Nanobody mutations against a DUF4280 domain-containing protein

Target, a DUF4280 domain-containing protein from Eubacteriales: MEKNIRDGAIIYCTLGTCKSKLIIPKEKNARINGEGQAVISDNVVGVNITNFCSCTRSSPPIPCTPLIILKWQLADKKHKIEGELAILDKCILPCLNGGIIKIEKSGQIKE

Starting nanobody, numbered sequentially along the chain: EVQLVESGGGLVQAGGSLRLSCVASGITISNDAMAWYRQPPGNERDWVATIDREGTFYADSVKGRFTVSRDNAKNTLYLQMNSLEPEDTATYYCWDMLNEIWGQGTLVTVSS

All structures and binding effects described here come from a predictive model, not from laboratory measurement.

Step 1. What does E54L+F57L do in the binder's CDR2? Prediction: The pair is very harmful, so the starting design remains the current lead. Binder E54 forms a salt bridge with target K71, and binder F57 rests against target I69 and L70. Leucines remove both the charge and the aromatic ring, and the model cannot place this variant reliably. Either mutation could be responsible.

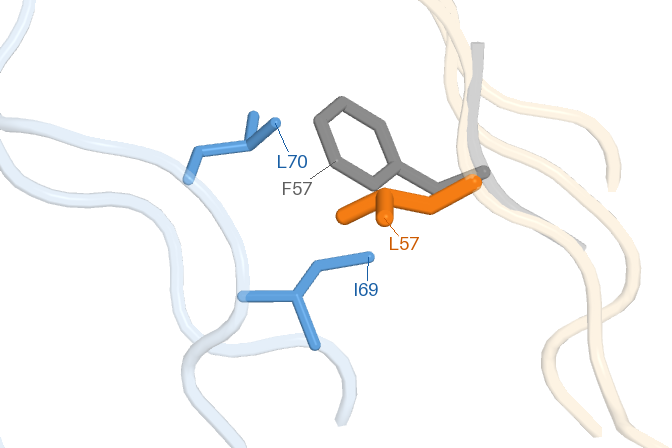
F57L near target I69 and L70, overlaid on the earlier design's pose, with the old side chain gray, the new one orange and target residues blue. Dashes in these pictures mark polar contacts in a single prediction; the text counts only contacts that most of the models share.

Step 2. How does the binder fare with E54W+W95T, in CDR2 and CDR3? Prediction: It ranks far worse than the current lead. Tryptophan cannot make the salt bridge to target K71, and threonine is much smaller than the W95 ring that covers target G98 and I100. No dependable binding arrangement emerges, and the two effects cannot be separated.

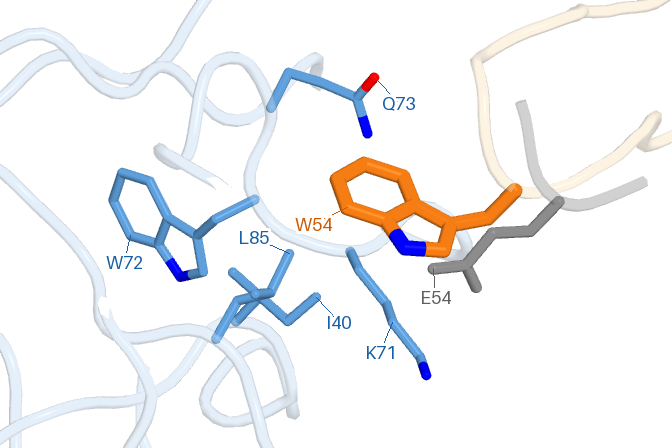
E54W with target I40, K71, W72, Q73 and L85.

Step 3. What happens with D52L alone, in CDR2? Prediction: The variant binds far worse. Binder D52 lies against target L70, so leucine might seem a natural partner, yet the variant's position on the target becomes uncertain. The aspartate's charge or polarity may matter to the loop in a way that this contact does not reveal.

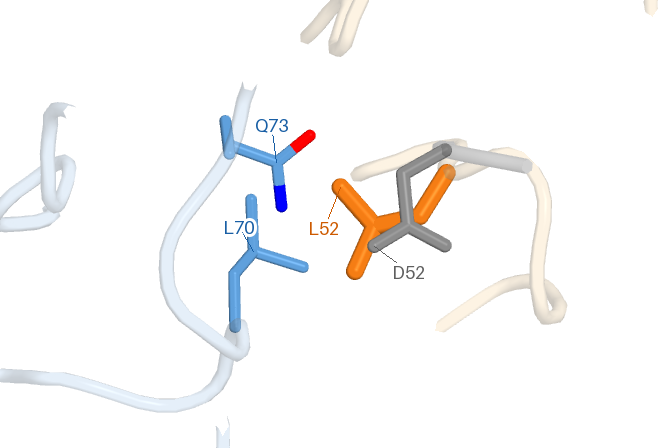
D52L beside target L70 and Q73, overlaid on the earlier design's pose.

Step 4. And with D52W at the same position? Prediction: This is also strongly unfavorable. The small acid next to target L70 becomes a bulky aromatic, and again the model finds no convincing complex. Since leucine and tryptophan differ widely in shape, their shared loss of the acidic group is a plausible cause.

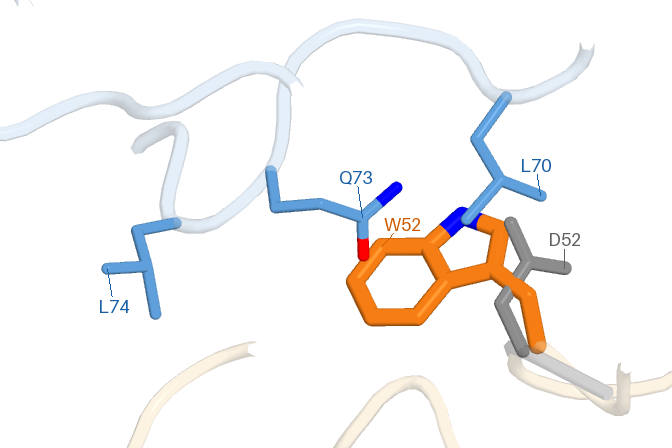
D52W with target L70, Q73 and L74, superimposed on the earlier design's pose.

Step 5. What is the effect of A33V in CDR1? Prediction: It ranks worse and is dropped. Alanine touches target Q73, while valine reaches both Q73 and L70, and binder M97 gains contact with target Q73 and I92. However, binder D52 leaves target L70, E54 loses its salt bridge to target K71, and R53 is no longer near the like-charged target K77. The branched side chain may nudge CDR2 out of place.

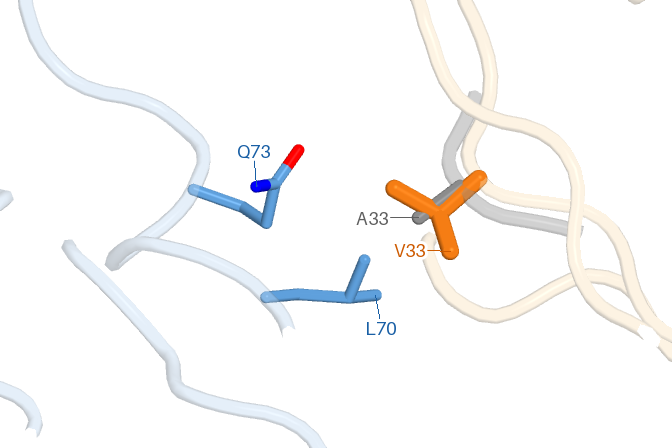
A33V next to target L70 and Q73.

Step 6. How does T50I in CDR2 compare with the current lead? Prediction: It binds far better and becomes the current lead. Threonine contacts target L70, and isoleucine keeps that contact while extending to target L96. Both side chains branch at the same carbon, so isoleucine probably fits the same space while replacing a hydroxyl with a hydrocarbon group better suited to these leucines.

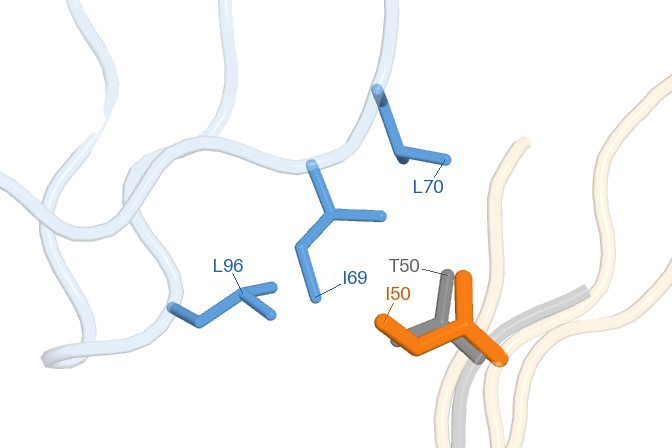
T50I among target I69, L70 and L96.

Step 7. What comes of E54M+M97E, in CDR2 and CDR3? Prediction: The combination is computed to be highly unfavorable. It removes the binder's salt bridge to target K71 and puts a charge where binder M97 meets the nonpolar ring of target P94. Either could be costly, but the modelled complex is too uncertain to show new contacts.

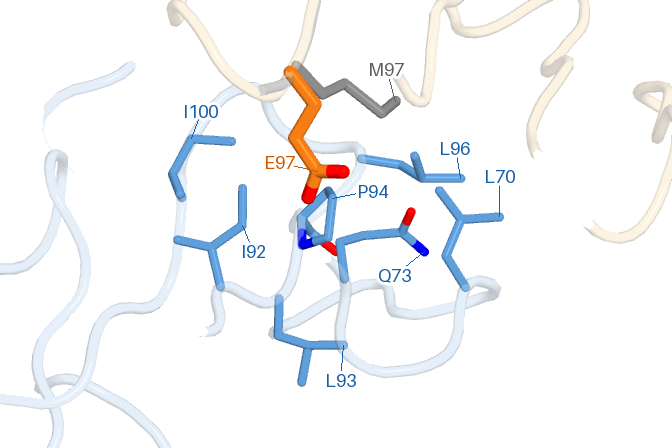
M97E overlaid on the earlier design's pose, with target residues including L70, P94 and L96.

Step 8. What does D52E+F57L do within CDR2? Prediction: The pair is harmless but brings no gain, so the current lead stays. Binder E52 only grazes target L70 and Q73, whereas aspartate sat against L70. Binder L57 just brushes target I69 and L70, which phenylalanine covered, and binder A33 loses target Q73. Position 52 apparently accepts a longer acid, and the tolerance of F57L here points to E54L as the likelier problem in step 1.

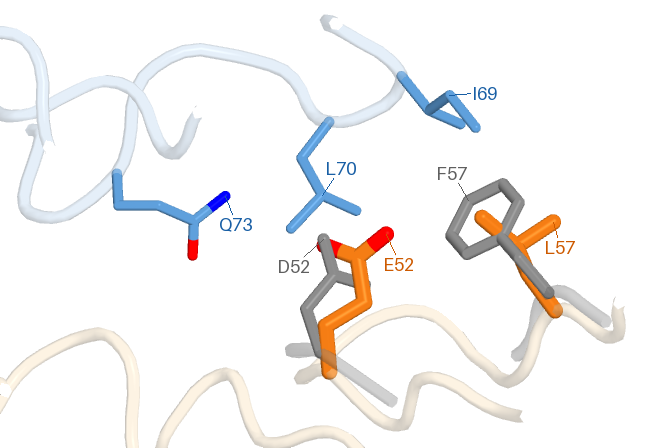
F57L and D52E with target I69, L70 and Q73.

Step 9. How does D52E fare when joined by a CDR3 mutation, as D52E+L98I? Prediction: This variant ranks better and becomes the current lead, carrying T50I+D52E+L98I. Glutamate makes only glancing contact with target L70. Binder I98 keeps the leucine's contacts with target Q73 and L74 but gives up I92. These lighter contacts do not explain the gain, and since neither mutation is tested alone, the credit belongs to the pair.

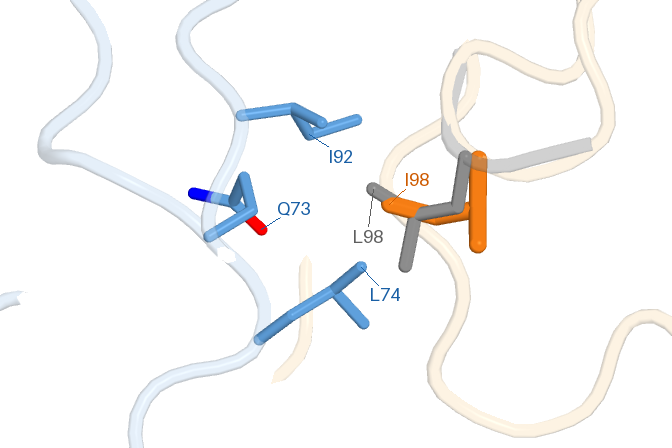
L98I with target Q73, L74 and I92.

Step 10. What follows from E54Y+M97Q, in CDR2 and CDR3? Prediction: The binder ranks far worse, with no trustworthy placement on the target. In the current lead, binder E54 has no persistent target partner, while M97 lies against target L70 and P94. Glutamine brings a polar amide to that nonpolar surface, but its effect is entangled with the change at 54.

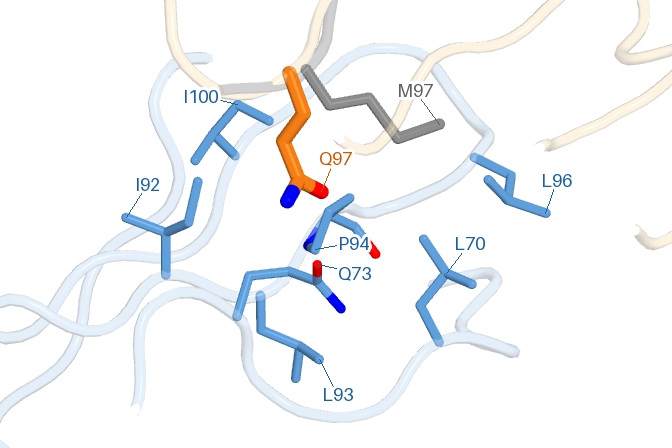
M97Q superimposed on the earlier design's pose, with target residues including L70, P94 and L96.

Step 11. What does E54L do by itself? Prediction: It is very harmful. The model can no longer settle on a complex, even though binder E54 makes no consistent target contact in the current lead. A lost salt bridge is therefore not a sufficient explanation. The glutamate might support the shape of CDR2 or the binder's overall charge balance.

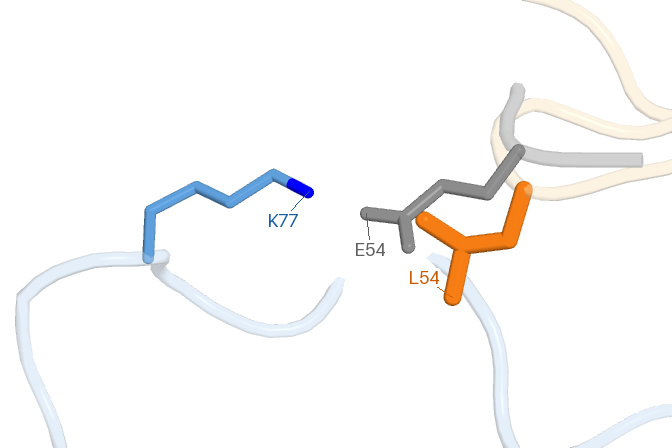
E54L and target K77, overlaid on the earlier design's pose.

Step 12. And E54Y by itself? Prediction: It too binds far worse. Neither glutamate nor tyrosine holds a lasting target contact, although binder framework residue Y37 loses its packing against target L96. The contacts offer little explanation for so large a drop. Because E54Y alone does this much damage, step 10 says little about M97Q.

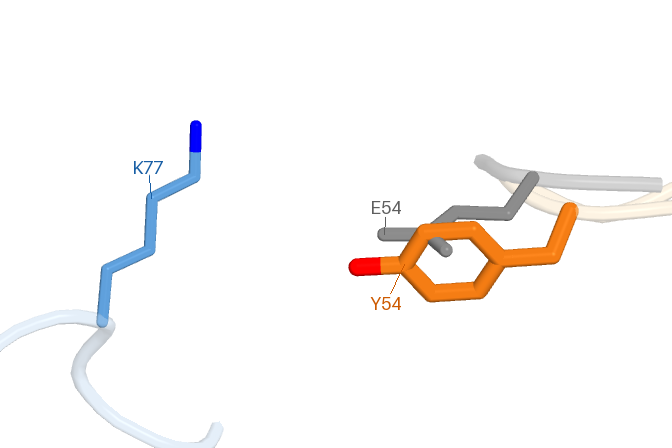
E54Y shown with target K77.

Step 13. How does the binder respond to M97T in CDR3? Prediction: The mutation is unfavorable. Methionine spans target L70 and P94, whereas threonine touches only P94. A long, flexible, nonpolar side chain seems to suit this gap, and the shorter, more polar threonine probably leaves part of it unfilled.

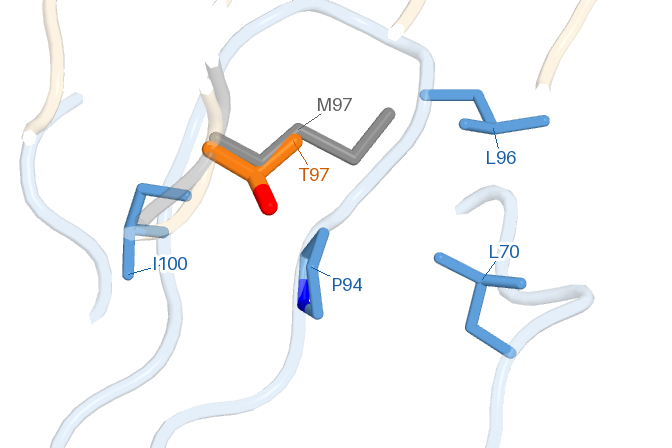
M97T with target L70, P94, L96 and I100.

Step 14. What happens with two aromatics, E52F+M97W? Prediction: The variant ranks far worse. Binder F52 presses against target L70, which glutamate only skims. Binder W97 leaves L70, keeps target P94, adds L96 and I100, and hydrogen bonds to the backbone of target C95 and G99. Binder I98 gains target I92, while binder W95 loses target G98. The added contacts do not explain the decline. Losing the acid at 52 would fit steps 3 and 4, but the tryptophan may also contribute.

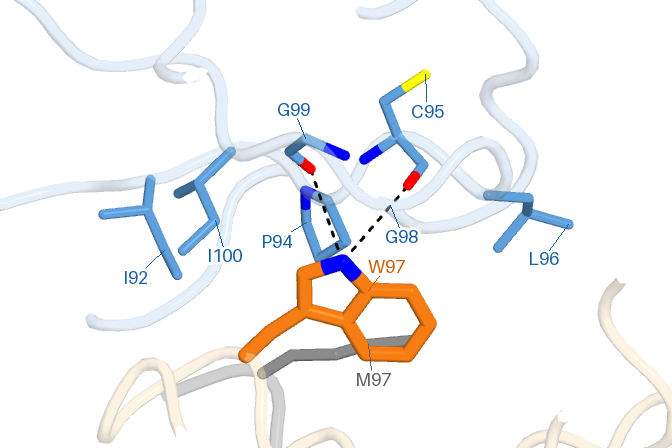
M97W with target residues including P94, C95, L96, G99 and I100.

Step 15. What is the result of R53N+E100D, in CDR2 and CDR3? Prediction: It ranks about level with the current lead and is not kept. Asparagine removes the binder's positive charge near target K77 and finds no regular partner. The shorter binder D100 still touches target I100 but loses the salt bridge to target K102. Relief from repulsion may offset that loss, or both effects may be small.

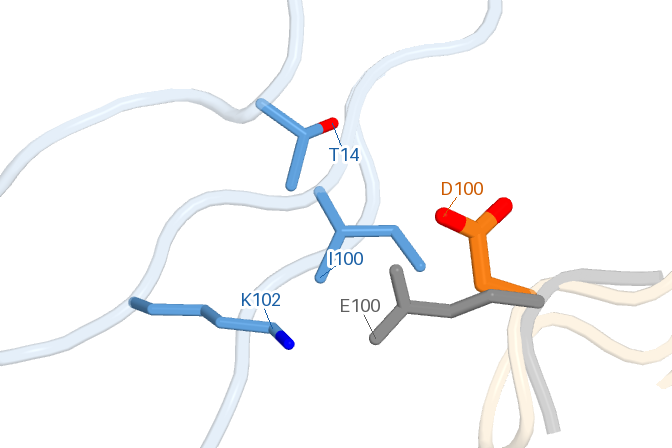
E100D with target T14, I100 and K102.

Step 16. What does R53E+F57Y do in CDR2? Prediction: The pair is neutral, leaving the current lead in place. Binder E53 turns the like-charge encounter with target K77 into a salt bridge, and binder Y57 covers target I69 and L70 as phenylalanine does. The new charge pair brings no net benefit here, perhaps because water competes for both partners.

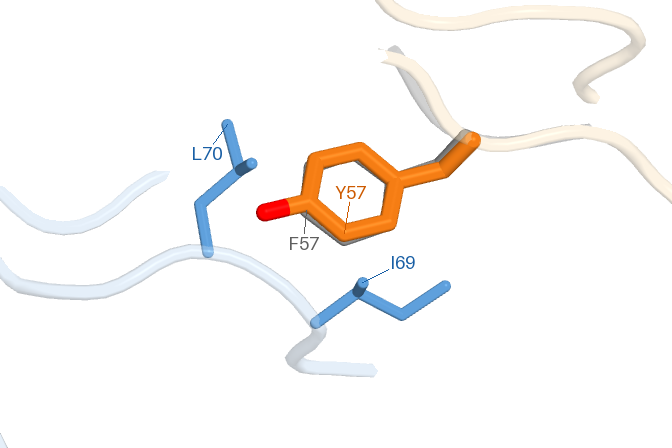
F57Y against target I69 and L70.

Step 17. How does I98T in CDR3 compare? Prediction: It binds worse and is set aside. Isoleucine contacts target Q73 and L74, but threonine retains only L74, and binder Y37 loses its packing against target L96. Threonine is branched like isoleucine, so the position probably needs the larger nonpolar surface that isoleucine and leucine offer.

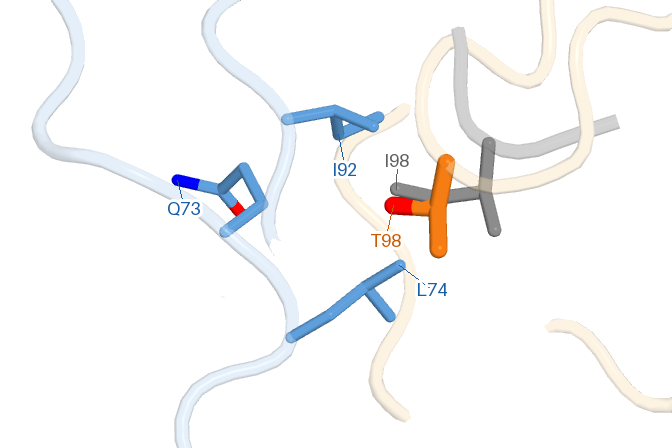
I98T with target Q73, L74 and I92.

The best design overall carries T50I+D52E+L98I. It is predicted to bind far better than the start, and its modelled interface is a confident one.

Final sequence: EVQLVESGGGLVQAGGSLRLSCVASGITISNDAMAWYRQPPGNERDWVAIIEREGTFYADSVKGRFTVSRDNAKNTLYLQMNSLEPEDTATYYCWDMINEIWGQGTLVTVSS

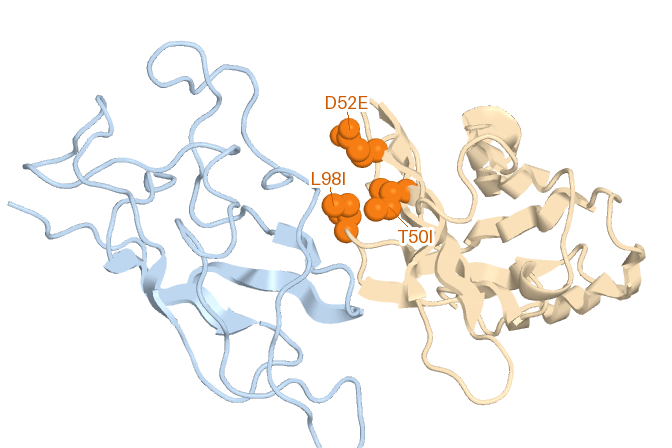
The whole final complex, with the target pale blue, the binder pale orange and the side chains that differ from the start as orange spheres.

What does this target want from a binder? The predictions favor nonpolar coverage of target I69, L70 and L96. Binder I50 touches all three in the final model and is the clearest single gain. Beside it, binder W47 meets target I69 and L96, and F57 meets target I69 and L70, with tyrosine or leucine at 57 tolerated in the pairs tested. Binder Y37 lies against target L96 and hydrogen bonds to its backbone, while binder R45 makes a backbone hydrogen bond to target R57. Y37, R45 and W47 are never varied.

In CDR3, the favored design has a long, flexible methionine at 97 across target L70 and P94, and a sizeable aliphatic residue at 98 against target Q73 and L74. Binder W95 covers target G98 and I100, and binder E100 pairs with target K102, though neither is tested alone.

The predictions also favor acids at binder positions 52 and 54, despite their scant final contacts, and alanine at 33, while position 53 appears permissive. They argue against hydrophobic or aromatic residues at 52 and 54, valine at 33, and threonine at 97 or 98. Extra contacts alone are no sure route to better predicted binding.